# Design review: a three-helix minibinder on a Clostridium DUF6547 family protein

The target is a DUF6547 family protein from Clostridium, possibly shown here as a single domain. The binder is a 63-residue minibinder. Everything below comes from computation: the structures are modelled, and every change in binding is a prediction, not a laboratory measurement.

Target sequence: MEKGLLYYKEFIDKLVDMSKSCTDANNIKNGSYPKVAVYQNMNAILEKLSQEERQVLSDSIQSCYSSAVFDVLSYLEWLSCCRNMQISIDGEILSSSTFEGFSDDFIGRSNDWEWPK

Starting design: SEAKRRAWAAYRAIRRALRAGEGLEIVRESLEYLEANDAFLYGFAVHVIQREPERYRQYLDLI

A model of the two together, with the target as the first chain:
């Protein structure tokens, strides 16, 4: 139980960190993907955009990335609730330790909500 | 902060109402607050509604 709660908090907080590290969003706001053929068309598009326009697109892509994590967590939440799925790390069950549920705990932690003591 | 706590409470109120299929006015008021005060939480409330438009049909006019 105690380790399950600690591992759950780490699980959510790691996903928050991963969700904020969208490489596509970074490439877009910085103005280029790697200079190889597979990205030629995207790089040509980015060259035509102002920095301000790239930032708008970057924010949109970052939002899409975070939404994908949220949707996966919503599905895992349903599996845990309705199909008795359990997630465990080193034998410690995580899924019995949620506060607002997987998806809303992720949203809360992404937006500066503090874990209850 | 107080503003962050109120925004979080508004988001949770929306989520509770959506799960229950009730509270149209609560959702309206809470979405209005989030739109003005917390774009991040507003965006996720909209995302939730738009992801299941048949289930949340009564709320679609609010977004």

The starting design lays two of its helices, the first and the third, against the target. Along helix 1, binder Lys4, Arg12, Arg15 and Arg19 form salt bridges with the target's acidic residues: Lys4 with Asp112, Arg12 with Glu100, and Arg15 and Arg19 with Asp104. Between them, binder Trp8 covers the target's Ile107, Gly108 and Trp113, while Tyr11 hydrogen-bonds to Asp104 and rests on Ile107. On helix 3, binder Phe40, Leu41, Phe44 and Val48 meet a mostly nonpolar strip running from the target's Phe70 to Asn111. His47 and Arg51 reach the target's Asp71, and Asp38, in the loop before helix 3, hydrogen-bonds to Asn111.

Each round below is compared with the working design, meaning the best design so far.

## Round 1: W8N + R12H + D38S

Three binder positions change together. Trp8 covers the target's Ile107, Gly108 and Trp113; Arg12 pairs with Glu100; Asp38 hydrogen-bonds to Asn111.

For W8N + R12H + D38S, the model expects binding to rise, and all three changes carry forward. Asn8 now hydrogen-bonds to both the side chain and the backbone of the target's Asn111 and still touches Trp113. His12 lies against Glu100 and Trp113 and hydrogen-bonds to the backbone of Asp104. Ser38 makes no lasting contact, while the unchanged Arg16 gains a salt bridge with Glu100. A small polar side chain probably suits the spot beside Asn111, but the three changes cannot be credited separately.

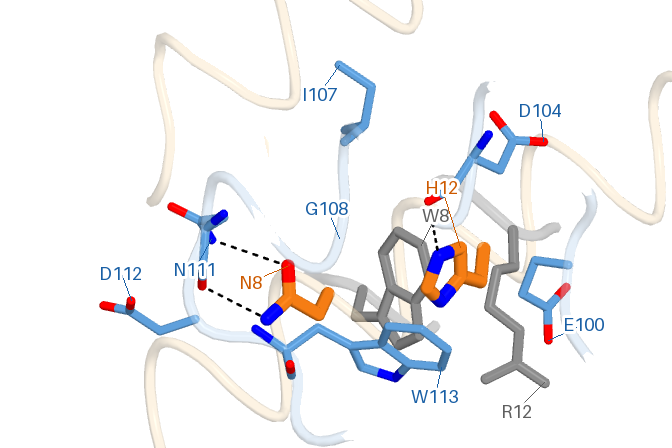
Close-up of W8N and R12H near the target's Glu100, Asp104, Asn111 and Trp113, with the old side chains gray, the new ones orange and the target's residues blue. In every panel, a dashed line is a polar contact in that particular model; the description keeps to bonds found in a majority of the models.

## Round 2: Q50N

Binder Gln50 is on helix 3 and has no steady contact with the target. The change shortens its side chain and keeps the same amide group.

Carrying Q50N, the binder forms a predicted interaction with the target that is stronger than that of the working design, so Asn50 is kept. It touches the target no more than Gln50 did, and the contacts offer no explanation for the gain.

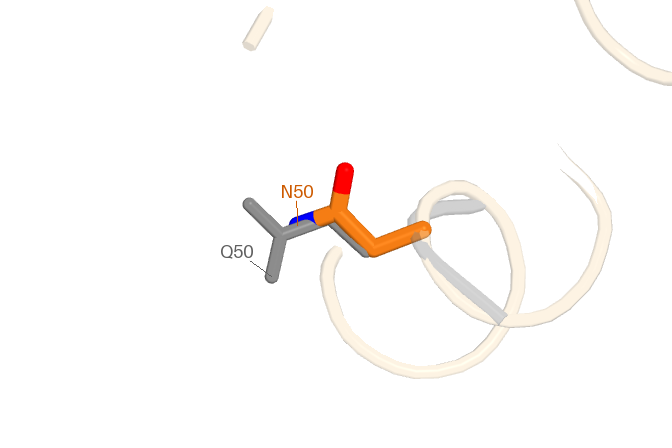
Close-up of Q50N on helix 3, where no target residue is close enough to be drawn.

## Round 3: R16K + R19Q + L41I

On helix 1, Arg16 pairs with the target's Glu100, and Arg19 pairs with Asp104 while hydrogen-bonding to the backbone of Glu100. On helix 3, Leu41 rests on Asn111.

The R16K + R19Q + L41I variant shows much poorer predicted binding, and the working design stands. The model no longer settles on a reliable placement, so there are no new contacts to read. R19Q removes a positive charge facing acidic residues, which may contribute, but the round cannot separate it from the other two changes.

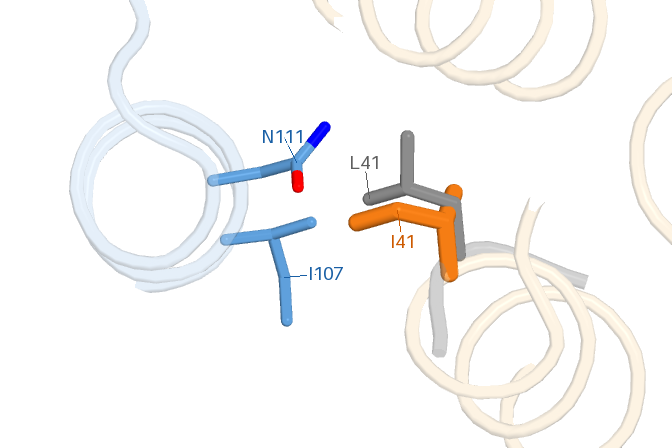
Close-up of L41I beside the target's Ile107 and Asn111.

## Round 4: Y11F + R15N + F40I

Tyr11 hydrogen-bonds to the target's Asp104 and rests on Ile107. Arg15 forms a salt bridge with the same Asp104. Phe40 lies over Ile107, Ser110 and Asn111.

As a result of Y11F + R15N + F40I, much of the affinity toward the target is predicted to be lost, and none of the three is adopted. The modelled complex has no dependable arrangement. Two of the changes strip polar or charged partners from Asp104, a likely part of the problem, though F40I also trades an aromatic ring for a smaller side chain.

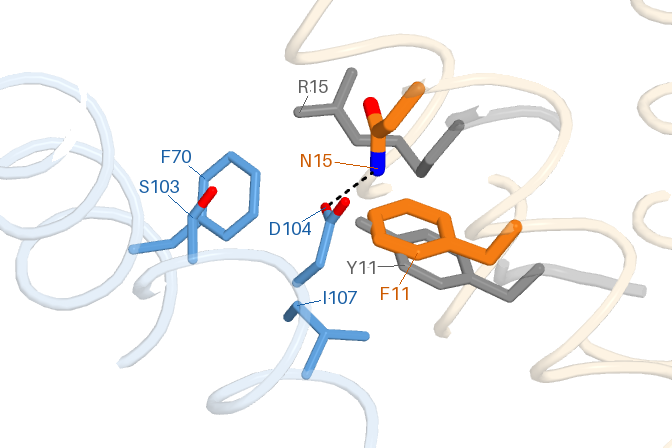
Close-up of Y11F and R15N near the target's Phe70, Ser103, Asp104 and Ile107.

## Round 5: K4E + Y11R + L41R

Lys4, near the start of helix 1, pairs with the target's Asp112. Tyr11 again serves Asp104 and Ile107, and Leu41 rests on Asn111.

For K4E + Y11R + L41R, the model expects binding to fall sharply, and the working design is unchanged. No trustworthy contacts emerge. K4E puts a negative charge where the partner is also negative, so repulsion is a reasonable suspect; the two new arginines may matter as much.

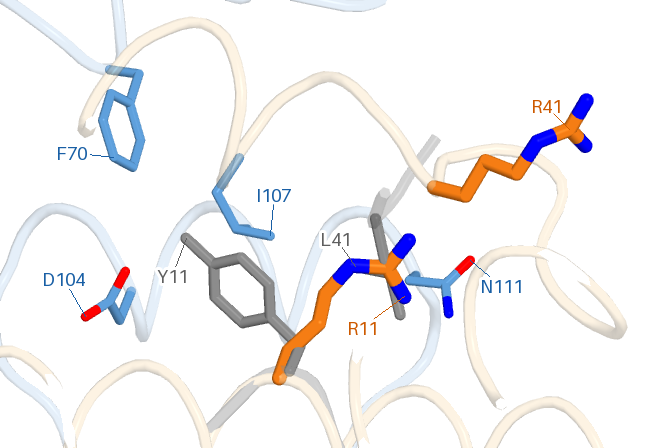
Close-up of Y11R and L41R, laid onto the earlier design's pose, near the target's Phe70, Asp104, Ile107 and Asn111.

## Round 6: R16E + L41P + F44L

Arg16 pairs with the target's Glu100, Leu41 rests on Asn111, and Phe44 spreads over Ser66, Ser67, Phe70 and Ile107.

Carrying R16E + L41P + F44L, the binder forms a predicted interaction with the target that is far weaker than that of the working design, which therefore stays. Its position on the target is too uncertain to interpret. R16E sets like charges against each other, and proline tends to disturb a helix, so either could be responsible.

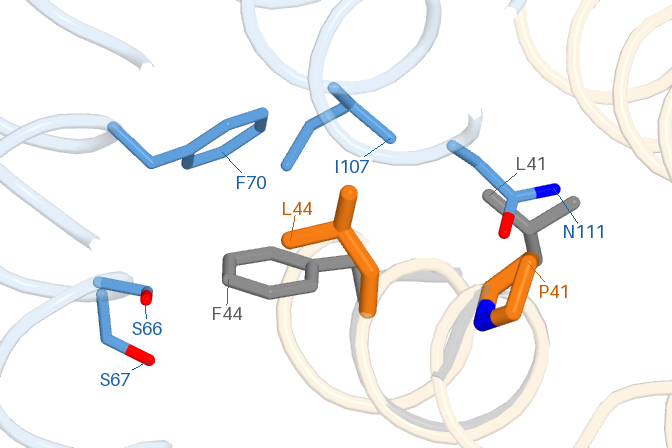
Close-up of F44L and L41P, laid onto the earlier design's pose, near the target's Ser66, Ser67, Phe70, Ile107 and Asn111.

## Round 7: R15K

This single change keeps the positive charge at position 15. The Arg15 it replaces rests on the target's Asp104 and forms a salt bridge with it.

The R15K variant shows far poorer predicted binding, and Arg15 is retained. Yet Lys15 keeps both the contact and the salt bridge with Asp104. The one listed loss is next door, where binder His12 gives up its hydrogen bond to the backbone of Asp104. That seems too little to account for so large a drop, so the contacts leave much of it unexplained.

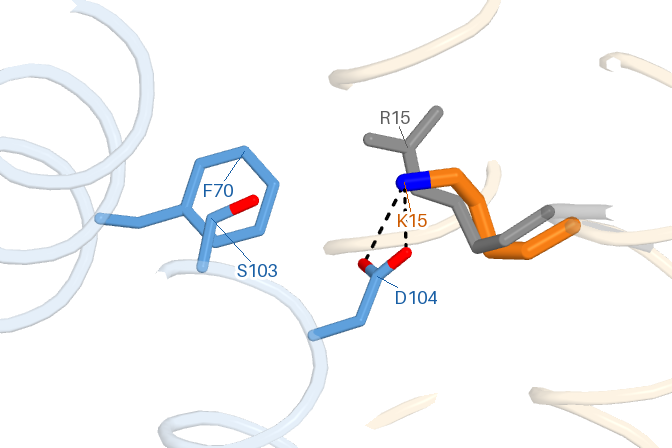
Close-up of R15K near the target's Phe70, Ser103 and Asp104.

## Round 8: K4Q + L41I + R51E

Lys4 pairs with the target's Asp112, Leu41 rests on Asn111, and Arg51, far along helix 3, pairs with Asp71.

As a result of K4Q + L41I + R51E, affinity toward the target is predicted to be largely lost, and the working design carries on without them. The model gives no firm interface. The charge changes offer a plausible reason: K4Q leaves Asp112 without its positive partner, and R51E places a negative charge near Asp71.

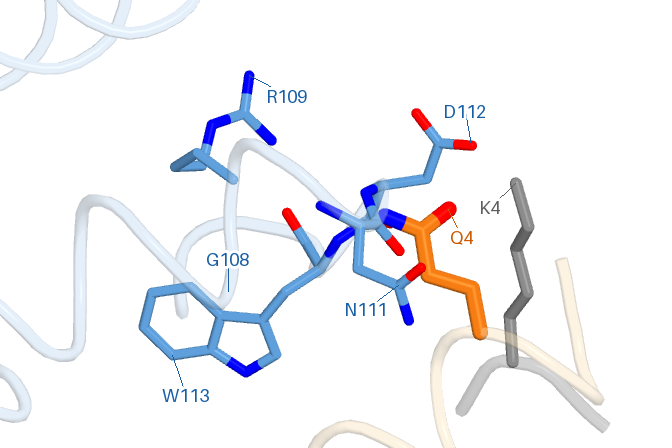
Close-up of K4Q, laid onto the earlier design's pose, near the target's Gly108, Arg109, Asn111, Asp112 and Trp113.

## Round 9: K4H + N8Q + R19D

All three positions are on helix 1. Lys4 pairs with the target's Asp112. Asn8 hydrogen-bonds to Asn111, side chain and backbone, and touches Trp113. Arg19 pairs with Asp104 and hydrogen-bonds to the backbone of Glu100.

For K4H + N8Q + R19D, the model expects binding to drop a long way, so all three are set aside. The new side chains cannot be placed with confidence. R19D turns an attraction to Asp104 into a likely repulsion; how much the longer amide at position 8 adds is unknown.

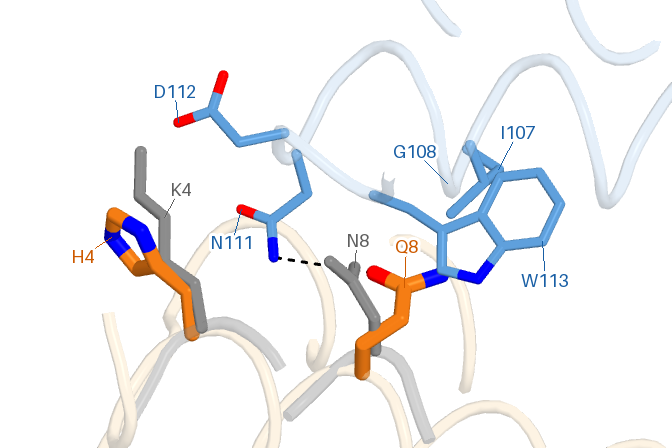
Close-up of N8Q and K4H near the target's Ile107, Gly108, Asn111, Asp112 and Trp113.

## Round 10: N8W + F44N + H47K

Asn8 holds the target's Asn111 and touches Trp113. Phe44 covers Ser66, Ser67, Phe70 and Ile107. His47 rests on Phe70 and hydrogen-bonds to Asp71. N8W restores the starting residue at position 8.

Carrying N8W + F44N + H47K, the binder forms a predicted interaction with the target that is much weaker than that of the working design, and Asn8, Phe44 and His47 remain. The predicted pose is unreliable. Tryptophan cannot reproduce the amide's paired hydrogen bonds to Asn111, which may count against it, but the effects of the three changes are not separable.

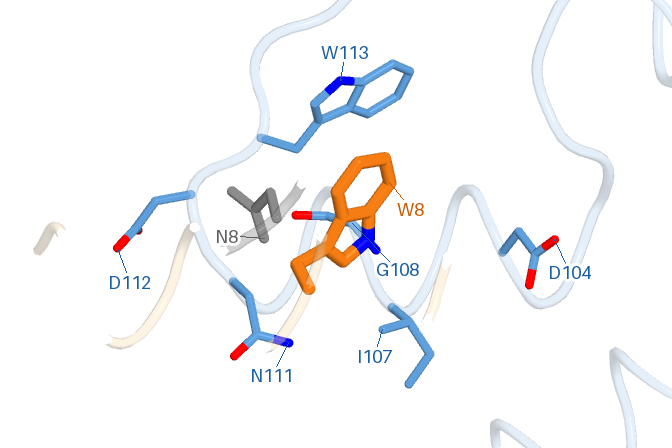
Close-up of N8W near the target's Asp104, Ile107, Gly108, Asn111, Asp112 and Trp113.

## Round 11: N8P

Position 8 changes alone. Asn8 makes two hydrogen bonds to the target's Asn111, one of them to its backbone, and rests on Trp113.

The N8P variant shows poorer predicted binding, and Asn8 stays. Pro8 still touches Trp113, but both hydrogen bonds are gone. Elsewhere, binder Phe40 shifts, gaining Ser66 and losing Ile107 and Ser110. Proline's side chain has no polar group to offer Asn111, which probably explains at least part of the loss.

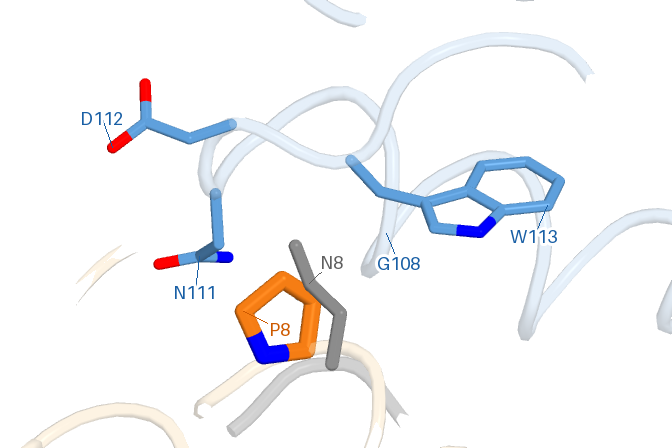
Close-up of N8P near the target's Gly108, Asn111, Asp112 and Trp113.

## Round 12: H12F + F44S + H47K

His12 lies against the target's Glu100 and Trp113 and hydrogen-bonds to the backbone of Asp104. Phe44 covers Ser66, Ser67, Phe70 and Ile107. His47 rests on Phe70 and hydrogen-bonds to Asp71.

As a result of H12F + F44S + H47K, affinity toward the target is predicted to be gained, and all three join the working design. Phe12 reaches Glu100, Asp104, Gly108 and Trp113. Ser44 keeps only Ile107, and Lys47 moves to Ser67. The wider aromatic contact at position 12, including Trp113, may offset what helix 3 gives up, though no single change can claim the gain.

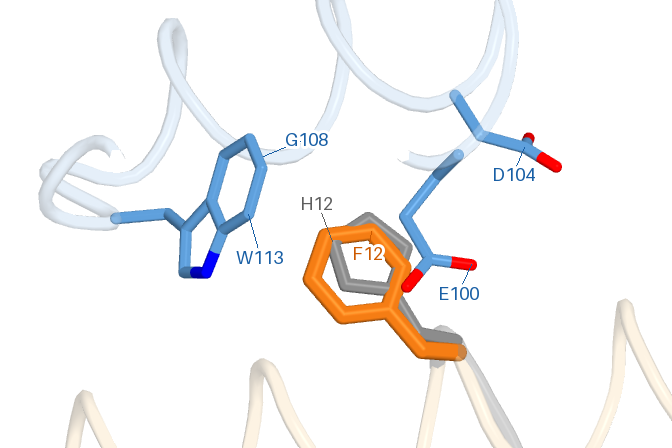
Close-up of H12F near the target's Glu100, Asp104, Gly108 and Trp113.

## Round 13: F12M + F40V + R51M

Phe12 spans the target's Glu100, Asp104, Gly108 and Trp113. Phe40 covers Ile107, Ser110 and Asn111, and Arg51 pairs with Asp71.

For F12M + F40V + R51M, the model expects binding to fall heavily, and the working design keeps all three original residues. No settled interface appears. Two aromatic rings and one charge disappear together, any of which could matter.

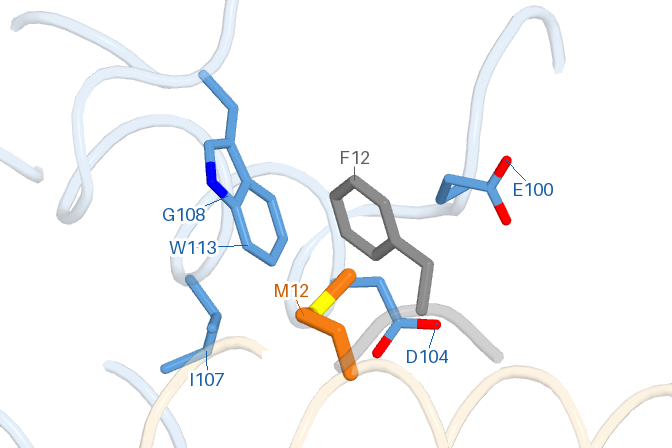
Close-up of F12M near the target's Glu100, Asp104, Ile107, Gly108 and Trp113.

## Round 14: N8H

Position 8 is again changed alone, with Asn8 still hydrogen-bonding to the target's Asn111 and resting on Trp113.

Carrying N8H, the binder forms a predicted interaction with the target that is far weaker than that of the working design, so Asn8 remains. The complex loses its well-defined pose. Histidine is also polar but bulkier, which suggests that size matters here as well as polarity.

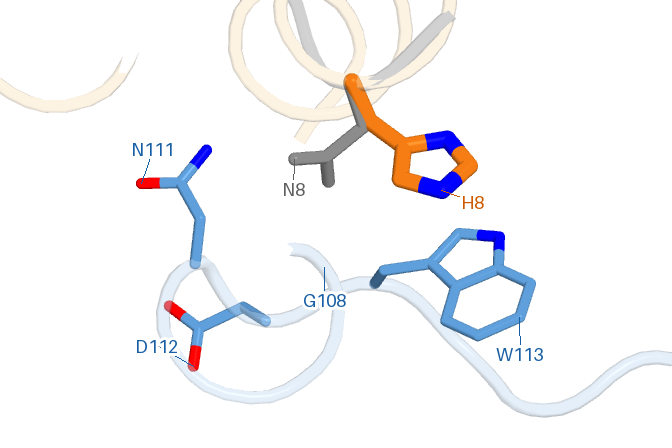
Close-up of N8H, laid onto the earlier design's pose, near the target's Gly108, Asn111, Asp112 and Trp113.

## Round 15: N8R + F40S + V48Y

Asn8 holds the target's Asn111, Phe40 covers Ile107, Ser110 and Asn111, and Val48 rests on Phe70.

The N8R + F40S + V48Y variant shows drastically poorer predicted binding, and nothing is carried forward. The binder's placement is not dependable. F40S removes a large nonpolar surface facing Ile107, a likely cost, while the other two changes add bulk whose effect cannot be isolated.

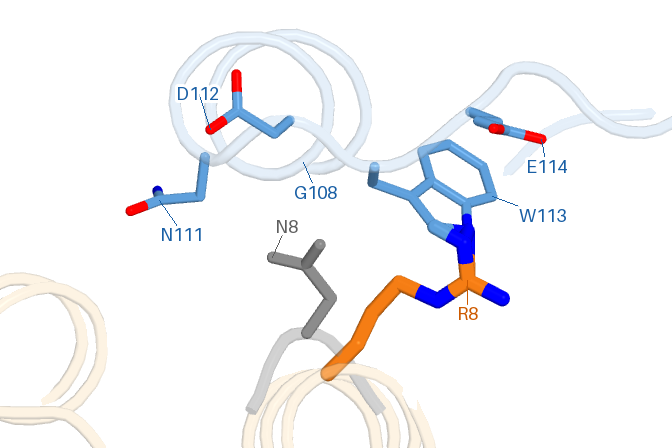
Close-up of N8R near the target's Gly108, Asn111, Asp112, Trp113 and Glu114.

## Round 16: F40Y

Phe40 changes alone, gaining just a hydroxyl group. The original ring rests on the target's Ile107, Ser110 and Asn111.

As a result of F40Y, affinity toward the target is predicted to be lost by a wide margin, and Phe40 stays. With no confident arrangement to inspect, the cause is uncertain; the added polar group may fit poorly where the plain ring sits.

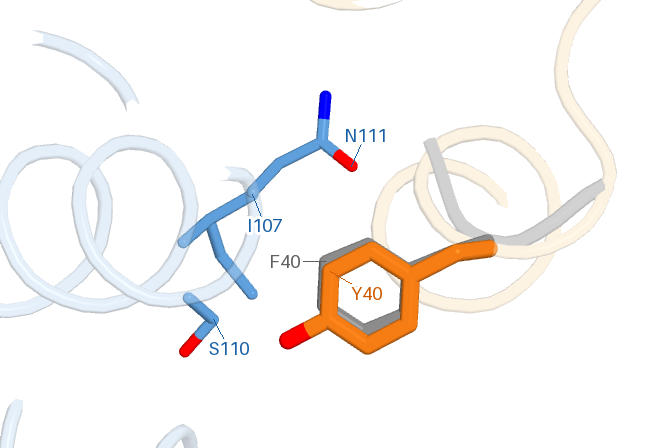
Close-up of F40Y, laid onto the earlier design's pose, near the target's Ile107, Ser110 and Asn111.

## Round 17: N8R + Y11F + F12R

Three neighbours on helix 1 change. Asn8 holds the target's Asn111, Tyr11 hydrogen-bonds to Asp104 and rests on Ile107, and Phe12 spans Glu100, Asp104, Gly108 and Trp113.

For N8R + Y11F + F12R, the model expects binding to fall severely, and the working design is kept. The new contacts cannot be resolved. The changes remove the asparagine amide, the tyrosine hydroxyl and an aromatic ring at once, and the loss may come from any of them.

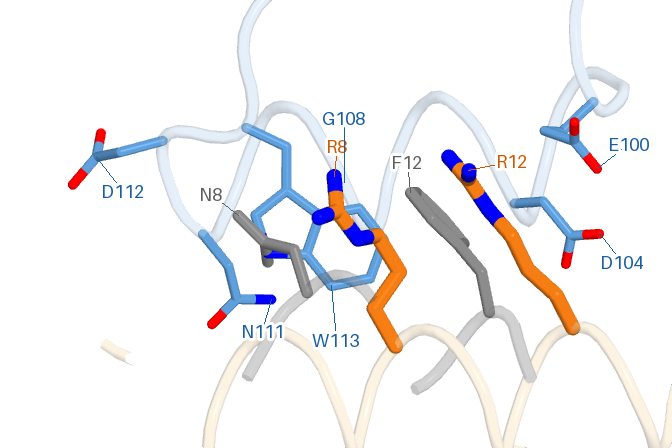
Close-up of F12R and N8R near the target's Glu100, Asp104, Gly108, Asn111, Asp112 and Trp113.

## Round 18: N8D + S44A + R51V

Asn8 holds the target's Asn111 and touches Trp113, Ser44 rests on Ile107, and Arg51 pairs with Asp71.

Carrying N8D + S44A + R51V, the binder forms a predicted interaction with the target that is much weaker than that of the working design, and all three changes are dropped. The pose is again ill-defined. N8D brings a negative charge close to Asp112 and R51V gives up a salt bridge, so lost charge balance is a fair guess.

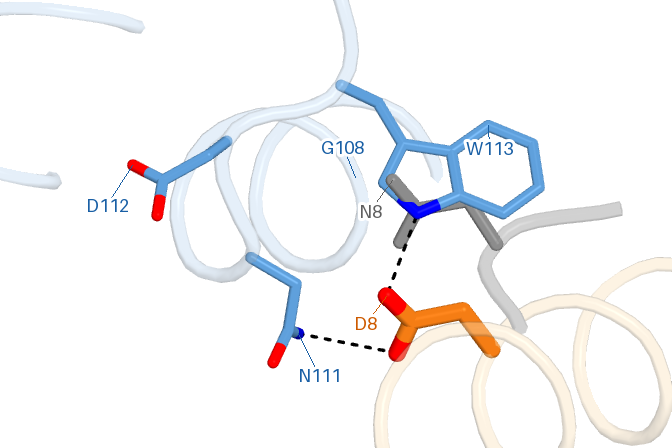
Close-up of N8D near the target's Gly108, Asn111, Asp112 and Trp113.

## The best design

The best design is the one set in round 12. Relative to the start it carries W8N + R12F + D38S + F44S + H47K + Q50N, and its predicted binding is far better. The modelled interface is confident, and Arg19 now also pairs with the target's Glu77.

Final design: SEAKRRANAAYFAIRRALRAGEGLEIVRESLEYLEANSAFLYGSAVKVINREPERYRQYLDLI

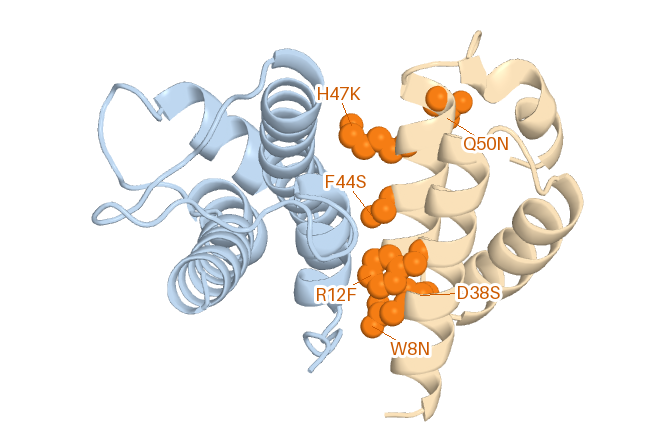
The whole final complex, with the target pale blue, the binder pale orange and the side chains that differ from the start shown as orange spheres.

## What this target wants from a binder

The predictions favor a positively charged helix 1 facing the target's acidic patch. Lys4 serves Asp112, Arg16 serves Glu100, and Arg15 and Arg19 serve Asp104. Arginine at 15 has the clearest support, since even lysine alone is predicted to cost a great deal. At 4, 16 and 19, neutral or negative replacements appear only in losing combinations, so avoiding them is sensible but not proven.

Position 8 wants asparagine, small and able to hydrogen-bond to the target's Asn111. Proline and histidine both lose ground when tried alone, and glutamine, tryptophan, arginine and aspartate fare badly in company. Position 12 seems to favor phenylalanine against Trp113, and position 11 a tyrosine that reaches both Asp104 and Ile107, though neither is tested in isolation.

On helix 3, position 40 wants phenylalanine: tyrosine alone is predicted to be much worse, and smaller side chains fail in combination. Leu41, Val48 and Arg51 are best left alone, with the same reservation about grouped changes. Position 44 tolerates serine and position 47 lysine within the best design, so wide contact at every position is not required. Position 50 favors asparagine for reasons the contacts do not show.

Above all, the predictions advise against negative charge facing Asp71, Glu100, Asp104 or Asp112, and against giving up the Asn8 and Phe40 contacts around Asn111.